# Antibody Fv substitutions against UPF0346 protein AMD00_10415

The target, UPF0346 protein AMD00_10415 from Bacillales: MNQSFYSYVQTFRGGGKNDEKSMFAEAAFHDHSFPKQSTDFHILSRYIEEKVDEEMSARVFDELWYLYELKYN

The starting Fv (H: and L: mark heavy and light residues, numbered sequentially along each chain; target residues have no prefix): VH: QVQLQQSGAEVKKPGESLKISCEASGYDFNSSFIGWVRQMPGKGLEWMGIIYPGYSETRYSPPFQGQVTITADRSITTAYLEWSSLKASDTAMYYCARHDFEQPFKGLDPWGQGTLVTVSS VL: DIQMTQSPDSLAVSLGERATINCESSQTLLNSARNKNYLAWYQQKPGQPPKLLISWGSTRESGVPDRFSGSGSGTSFTLTISSLQAEDVAVYYCQQTLSTIRTFGQGTRLEIK

A model of the two together, with the target as the first chain:
Amino acid sequence: MNQSFYSYVQTFRGGGKNDEKSMFAEAAFHDHSFPKQSTDFHILSRYIEEKVDEEMSARVFDELWYLYELKYN
Amino acid sequence: QVQLQQSGAEVKKPGESLKISCEASGYDFNSSFIGWVRQMPGKGLEWMGIIYPGYSETRYSPPFQGQVTITADRSITTAYLEWSSLKASDTAMYYCARHDFEQPFKGLDPWGQGTLVTVSS
Amino acid sequence: DIQMTQSPDSLAVSLGERATINCESSQTLLNSARNKNYLAWYQQKPGQPPKLLISWGSTRESGVPDRFSGSGSGTSFTLTISSLQAEDVAVYYCQQTLSTIRTFGQGTRLEIK
């Protein structure tokens, strides 16, 4: 089964407060509106830009997206 | 100063193995992506694949999947491109190139100087 | 897989004149939420590695002369050299940077007429 971006991001939970990807993952986990099934960069990127959440910054999203694409295409 | 230094030119025979290197300096190796690009004689640039050394994640362009192996050694900040069995059609110039992990959609900068690989009987 | 097509394959332009190179992608490279195009341009002079000129469709890299400009959006992009200099003789490549499979255009060879 294809892994969604959300599911991949959840593997980063449990890091320290100095780990921006872990903080992003925790914020996404607590965001009940997050597009949990999406694998589409444009949908997810738009969500992050419109959400305007300090813990889910566009920069960290781009880093996580790139890692997701490397691992799962 | 950010630099990529590639290993020297190689002259090989079909069937031989080869591992060429790309040594990085002047930046955090674990926060960069290293890509490999082939340029056959008189031809254009072809994207071969990429590695993120921080997590040792790789992705290959379809024509190169299963044909080469991209690896990295974080302890000496070096990425590698490896063939288990060279073919004459592998004769080309090979470049490594980098982009910063924090700007993943930026173009590639810098580039290594290139490694010429010649495979002939 | 994102295909990149350049035109023309080659062109010759007189010194001081404008050179125009086109690049077309099989998919949109525009992130409309950010108004950013994920397209790069490179210059490769004989015997040298490629050199990055432009990122994000139109952002010149540090040290790149003002005569180089990138324009276009979505699927159609243009590299313009406003006043051709002798040192601009090279092959120029576009590259989409949206995917980690970062496909190049086939290249455009620029010569002095």
């Amino acid at each position: 089964m294809n892994q969604s971006f959300y599911s991949y991001v959840q593997t980063f939970r449990g890091g320290g407060k100095n780990d921006e990807k872990s903080m992003f993952a925790e914020a996404a986990f607590h965001d009940h509106s997050f597009p949990k099934q999406s694998t589409d960069f444009h949908i997810l990127s738009r969500y992050i830009e419109e959400k305007v959440d300090e813990e889910m910054s566009a920069r960290v999203f781009d880093e996580l997206w790139y890692l997701y694409e490397l691992k799962y295409n | 100063q950010v630099q990529l230094q590639q290993s020297g030119a190689e002259v090989k025979k079909p069937g031989e193995s080869l591992k060429i290197s790309c040594e990085a300096s002047g930046y955090d190796f674990n926060s960069s992506f290293i890509g490999w690009v082939r340029q056959m004689p008189g031809k254009g640039l072809e994207w071969m694949g990429i590695i993120y050394p921080g997590y040792s994640e790789t992705r290959y362009s379809p024509p190169f999947q299963g044909q080469v192996t991209i690896t990295a050694d974080r302890s000496i900040t070096t990425a590698y491109l490896e063939w288990s069995s060279l073919k004459a059609s592998d004769t080309a110039m090979y470049y490594c190139a980098r982009h910063d992990f924090e700007q993943p959609f930026k173009g590639l900068d810098p580039w290594g100087q290139g490694t010429l690989v010649t495979v002939s009987s | 897989d994102i295909q990149m097509t350049q035109s023309p394959d080659s062109l010759a332009v007189s010194l001081g004149e404008r050179a125009t190179i086109n690049c077309e992608s099989s998919q949109t490279l525009l992130n409309s939420a950010r108004n950013k195009n994920y397209l790069a341009w490179y210059q490769q002079k004989p015997g040298q590695p490629p050199k990055l000129l432009i990122s994000w469709g139109s952002t010149r890299e540090s040290g790149v002369p003002d005569r180089f400009s990138g324009s276009g959006s979505g699927t159609s992009f243009t590299l313009t050299i406003s006043s051709l200099q002798a040192e601009d003789v090279a092959v120029y490549y576009c590259q989409q940077t949206l995917s980690t499979i970062r496909t190049f255009g086939q290249g455009t060879r620029l010569e002095i007429k």

All structures and binding effects here are model predictions, and experiments might show otherwise.

## H:Y55R + H:E57R

Under H:Y55R + H:E57R, interaction with the target is predicted to be strongly disfavoured. The candidate cannot be placed reliably. In the starting CDR-H2, H:Y55 rests against F12 and L67, while H:E57 touches L70 and pairs with K71. Two arginines plausibly sacrifice aromatic packing and bring positive charge up against that lysine. The start remains the working design.

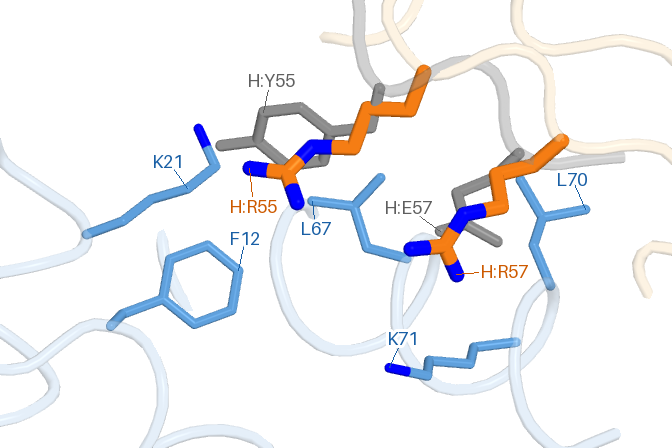
H:Y55R and H:E57R near F12, K21, L67, L70 and K71, with old side chains gray, new ones orange and target residues blue. The close-ups each come from a single predicted structure, whose polar contacts are dashed; the discussion ignores those that don't recur across predictions.

## L:L98Q + L:S99I

Given L:L98Q + L:S99I, the candidate is expected to fall short of the working design. In CDR-L3, polar glutamine gives up leucine's packing on F41, and isoleucine cannot replace serine's hydrogen bond to E69. The H:R59 salt bridge to E69 also disappears. Each position seems to receive the opposite chemistry from what its partner suits.

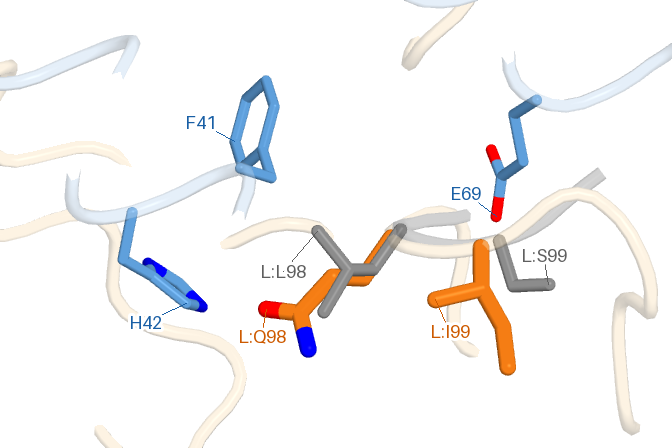
L:L98Q and L:S99I with F41, H42 and E69.

## H:F33W + H:Y55F

Should H:F33W + H:Y55F be made, predicted recognition deteriorates. Tryptophan in CDR-H1 adds L67 to the existing contacts with Y66 and L70. However, H:F55 keeps only L67, losing F12, and L:T100 leaves L70. Either the extra bulk or the missing hydroxyl could be responsible.

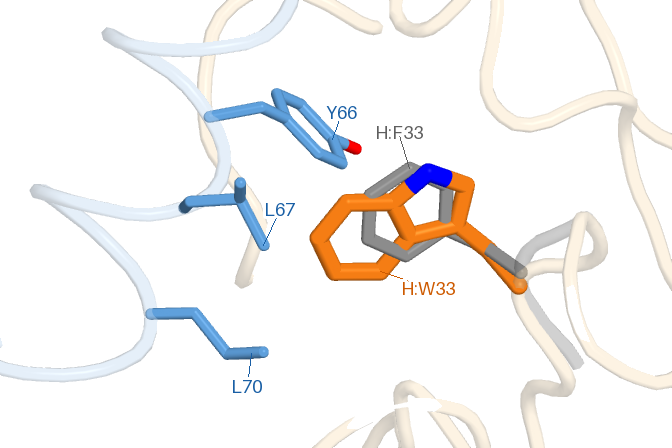
H:F33W beside Y66, L67 and L70.

## H:E102R + L:Y38M

All told, the H:E102R + L:Y38M candidate binds more strongly in the model. In CDR-H3, H:E102 sits close to the like-charged E63; arginine only grazes R59 and E63, so relief of repulsion is a likelier benefit than new pairing. Methionine drops tyrosine's F41 contact, but its CDR-L1 neighbours gain: L:N31 meets F41, and L:T28 and L:L30 reach H42. Both substitutions enter the working design.

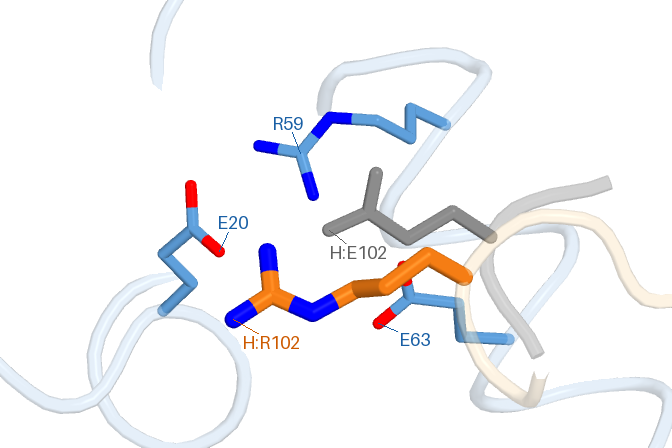
H:E102R with E20, R59 and E63.

## H:Y55H + H:F105L

With H:Y55H + H:F105L, binding is likely far looser than in the working design. No dependable pose emerges. H:Y55 ordinarily covers L67, and H:F105 in CDR-H3 spans F41, D62 and Y66. Smaller side chains may leave both surfaces poorly covered.

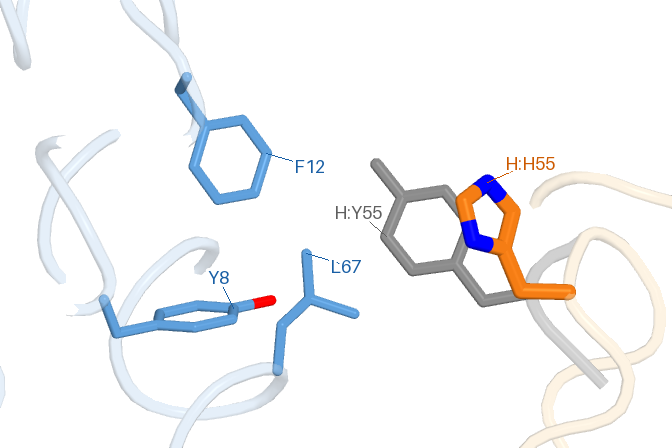
H:Y55H, laid onto the earlier design's pose, near Y8, F12 and L67.

## H:F105L + L:N31L

The predicted outcome for H:F105L + L:N31L is a large loss. Again the model finds no convincing arrangement. Leucine cannot make the hydrogen bonds that L:N31 offers S45 and D62, and H:F105 loses its ring between F41 and Y66. The two setbacks sharing H:F105L cast suspicion on it, though neither isolates it.

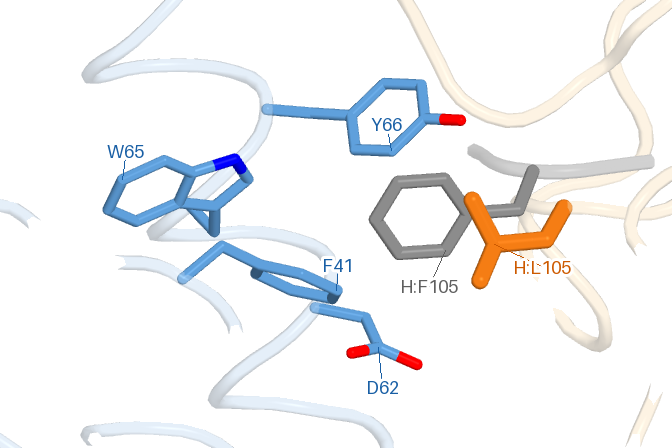
H:F105L among F41, D62, W65 and Y66.

## H:F33L

Under H:F33L, the modelled interaction is essentially unaffected. Leucine keeps phenylalanine's contact with Y66 and adds L70, while L:R102 loses its hydrogen bond to Y66. An aliphatic side chain appears sufficient in this setting, but the working design keeps phenylalanine.

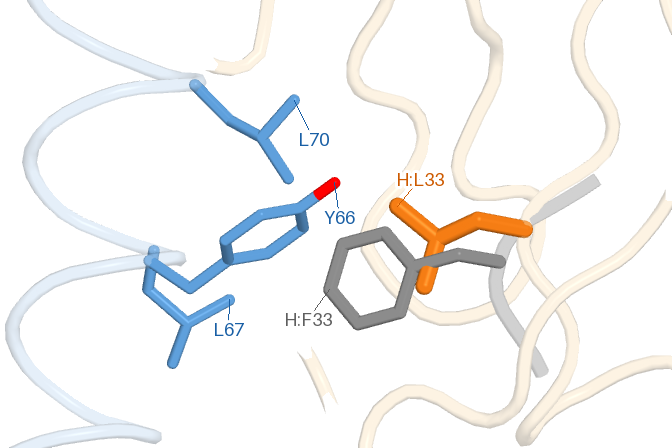
H:F33L against Y66, L67 and L70.

## H:Y55L + L:N31K

Given H:Y55L + L:N31K, the candidate is expected to fall far behind the working design. H:L55 only brushes Y8 and L67. L:K31 retains F41 and forms a salt bridge to D62, but asparagine's bond to S45 goes, along with neighbouring contacts to H42 and S45. A new charge pair apparently cannot repay the lost packing and hydrogen bonds.

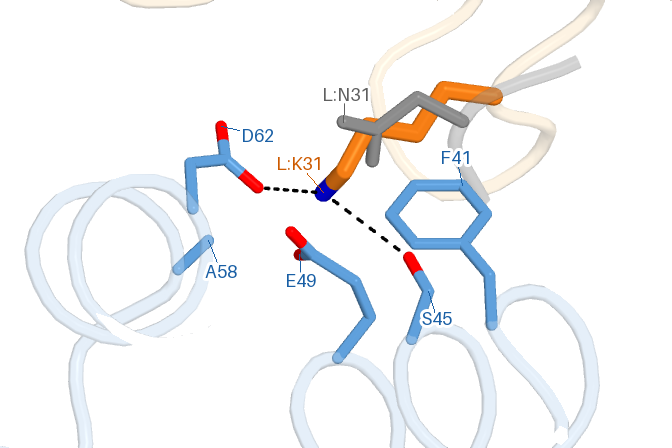
L:N31K with F41, S45, E49, A58 and D62.

## L:A33P + L:R102G

Should L:A33P + L:R102G be made, predicted recognition deteriorates sharply. The bound position becomes uncertain. In the working design, L:A33 touches A58 and bonds to S45 through its backbone, and L:R102 in CDR-L3 bonds to Y66. Proline lacks a backbone NH and glycine a side chain, so both hydrogen bonds may be forfeited.

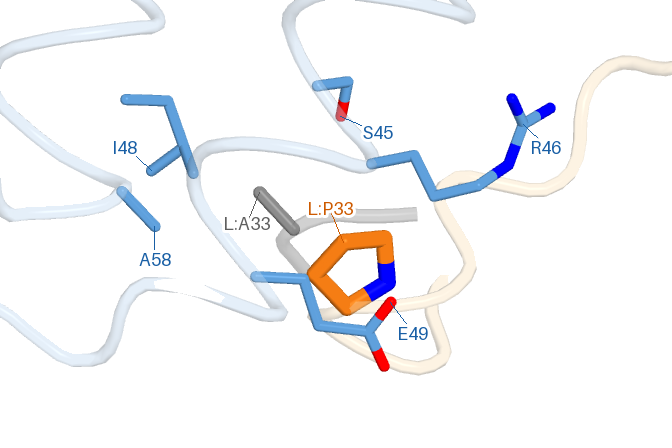
L:A33P, superposed on the earlier design's pose, near S45, R46, I48, E49 and A58.

## L:Q27N + L:A33L

On balance, the L:Q27N + L:A33L candidate is computed to bind more weakly. Shortening L:Q27 removes only a marginal contact with H42. Leucine packs more widely than alanine, on S45, I48, E49, A58 and F61, yet the backbone bond to S45 goes, and L:N31 loses its bonds to S45 and D62. The bulk may displace CDR-L1.

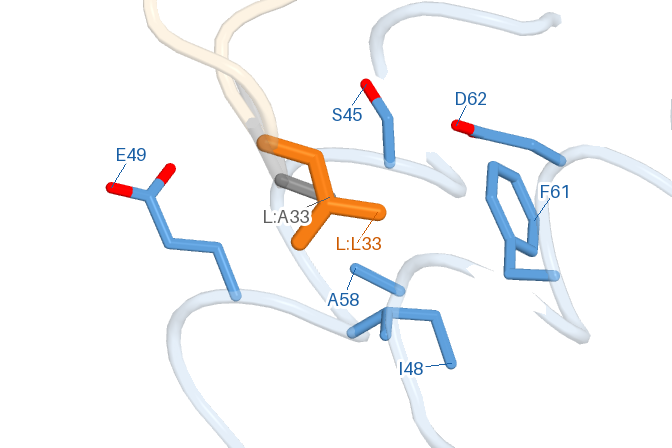
L:A33L among S45, I48, E49, A58, F61 and D62.

## H:H99P + H:R102G

With H:H99P + H:R102G, binding is likely on par with the working design. Histidine's packing and hydrogen bond with Y66 vanish, and neither new CDR-H3 residue holds a steady contact. H:F101 also disengages, while added packing by H:F33 and H:I50 may compensate. Tolerance of glycine fits the idea that H:R102 helps mainly by not being acidic. Neither substitution is kept.

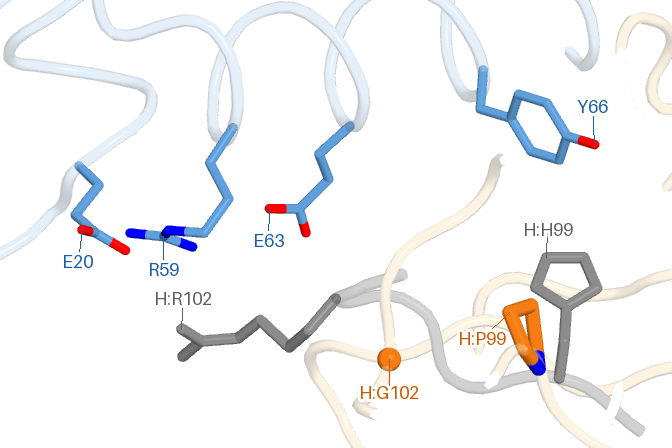
H:H99P and H:R102G with E20, R59, E63 and Y66.

## H:F101S

The predicted outcome for H:F101S is a gain. Phenylalanine in CDR-H3 lies against K21, E63 and L67; serine merely skims E63, and H:H99 loses its bond to Y66. The contacts do not explain the improvement, though a small polar group may suit these charged neighbours better than a ring. H:F101S joins the working design.

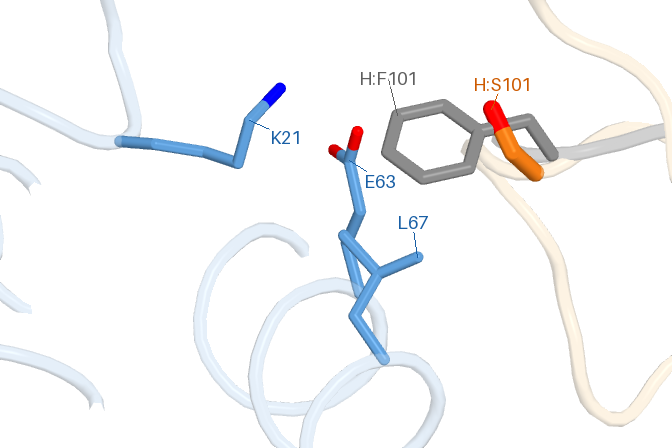
H:F101S near K21, E63 and L67.

## L:R34N

Under L:R34N, the interaction is predicted to stay much the same. Arginine's salt bridge to D62 and packing on A58 and R59 give way to a hydrogen bond with D62, while nearby CDR-L1 bonds to S45 rearrange. A neutral donor seems adequate here. The working design retains arginine.

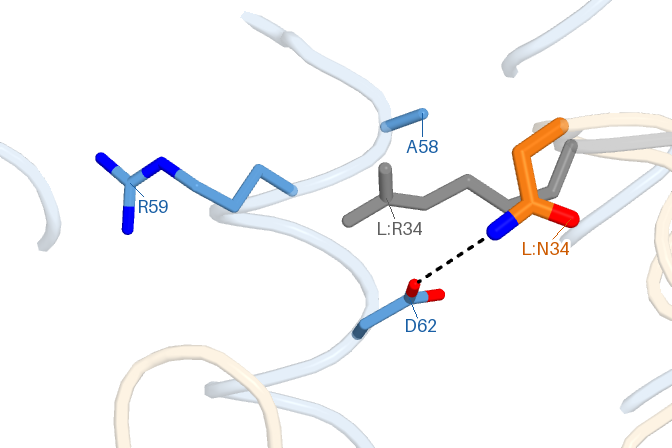
L:R34N with A58, R59 and D62.

## H:H99I + L:L30V

Given H:H99I + L:L30V, the candidate is expected to surpass the working design. Isoleucine has less contact with Y66 than histidine, and valine preserves the backbone bond to H42. The benefit may be indirect: H:S101 now bonds to E63, L:M38 packs on F41, and the L:T97 backbone bonds to Y66. Both substitutions are carried forward, their separate contributions unknown.

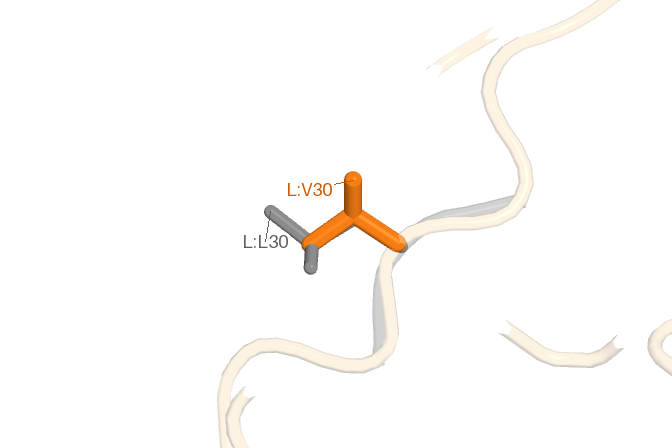
L:L30V, with no target residue close enough to be drawn.

## H:Y52R + H:R59Y

Should H:Y52R + H:R59Y be made, modelled recognition worsens. H:R52 still packs on L67, but H:Y59 trades arginine's E69 salt bridge and N73 hydrogen bonds for packing and a backbone bond at L70. H:E57 also loses K71, and H:Y55 leaves L67. CDR-H2 appears to depend on its original arrangement of charges.

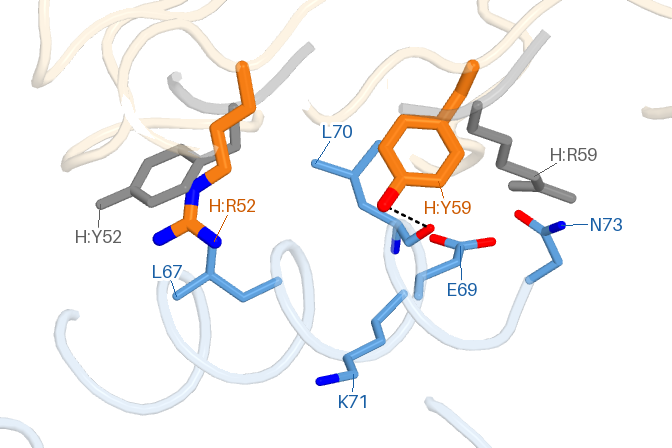
H:Y52R and H:R59Y with L67, E69, L70, K71 and N73.

## H:F33L + L:T28S

Overall, the H:F33L + L:T28S candidate is predicted to bind less strongly. H:F33 now spans Y66, L67 and L70, whereas leucine reaches only Y66. Serine loses threonine's H42 packing, and L:V30 and L:N31 shed contacts too. Since H:F33L alone was neutral earlier, the cost may come from L:T28S or from the changed background.

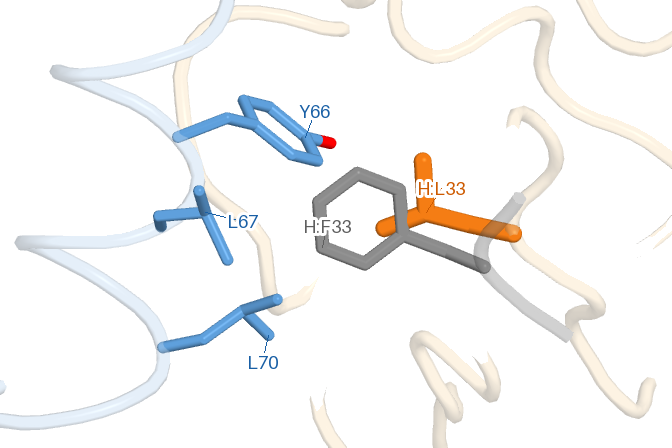
H:F33L alongside Y66, L67 and L70.

## L:V30S + L:M38Y

With L:V30S + L:M38Y, binding is likely level with the working design. Tyrosine packs on F41 as methionine does, while serine loses the backbone bond to H42. CDR-L1 gains contacts at R46 and E49 that may offset those it gives up. The pair is not adopted.

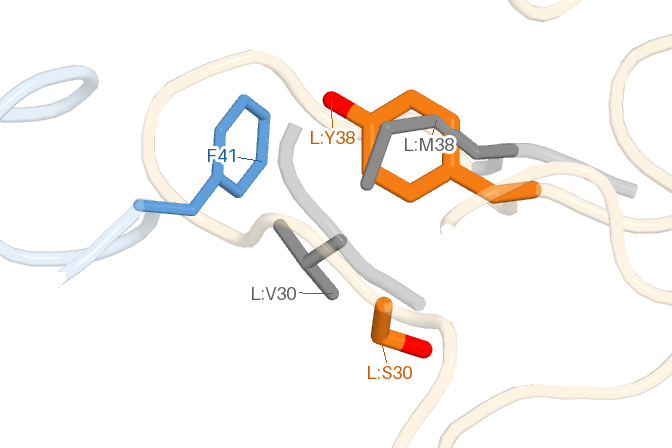
L:V30S and L:M38Y with F41.

## L:M38Y

The computed outcome for L:M38Y alone is a wash. Either side chain covers F41, and CDR-L1 again exchanges H42 contacts for R46 and E49. This reversion hints that H:E102R drove the earlier paired gain, although the background has since changed. Methionine stays.

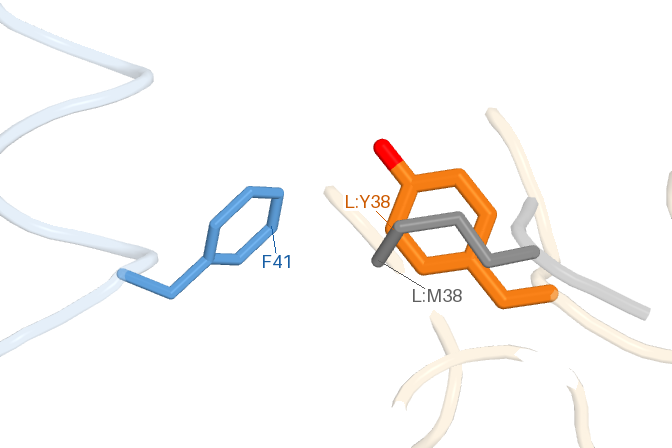
L:M38Y next to F41.

## The final design and what the target wants

The best design combines H:H99I + H:F101S + H:E102R + L:L30V + L:Y38M. It has a confidently modelled interface and is predicted to bind far better than the start.

Final sequence: VH: QVQLQQSGAEVKKPGESLKISCEASGYDFNSSFIGWVRQMPGKGLEWMGIIYPGYSETRYSPPFQGQVTITADRSITTAYLEWSSLKASDTAMYYCARIDSRQPFKGLDPWGQGTLVTVSS VL: DIQMTQSPDSLAVSLGERATINCESSQTLVNSARNKNMLAWYQQKPGQPPKLLISWGSTRESGVPDRFSGSGSGTSFTLTISSLQAEDVAVYYCQQTLSTIRTFGQGTRLEIK

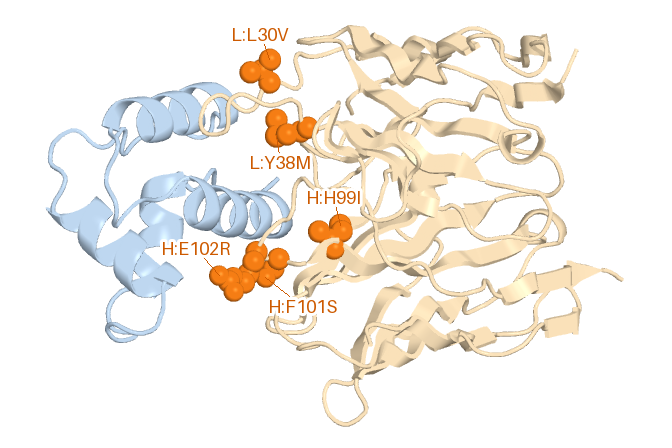
The whole final complex, with the target pale blue, the binder pale orange and side chains that differ from the start as orange spheres.

The predictions favour hydrophobic cover over the target's helical surface at F41, Y66, L67 and L70. H:F33, H:Y52, H:Y55, H:P104, H:F105 and L:L98 supply much of it. Every candidate replacing H:Y55 or H:F105 fares worse, though always with a second substitution, so those rings are best kept. L:38 accepts methionine or tyrosine.

Around this surface, the models favour matched polar partners: H:E57 for K71, H:R59 for E69 and N73, and the hydroxyl-bearing L:S99 and L:T100 for E69. CDR-L1 suits compact side chains at L:31 and L:33, asparagine and alanine, which maintain hydrogen bonding around S45 and D62, while L:34 can meet D62 with arginine or asparagine.

Near E63, the predictions favour a small polar residue at H:101 and a non-acidic one at H:102. They argue against like charges facing each other, bulk or proline at L:33, and added packing or salt bridges that come at the expense of CDR-L1's hydrogen bonds.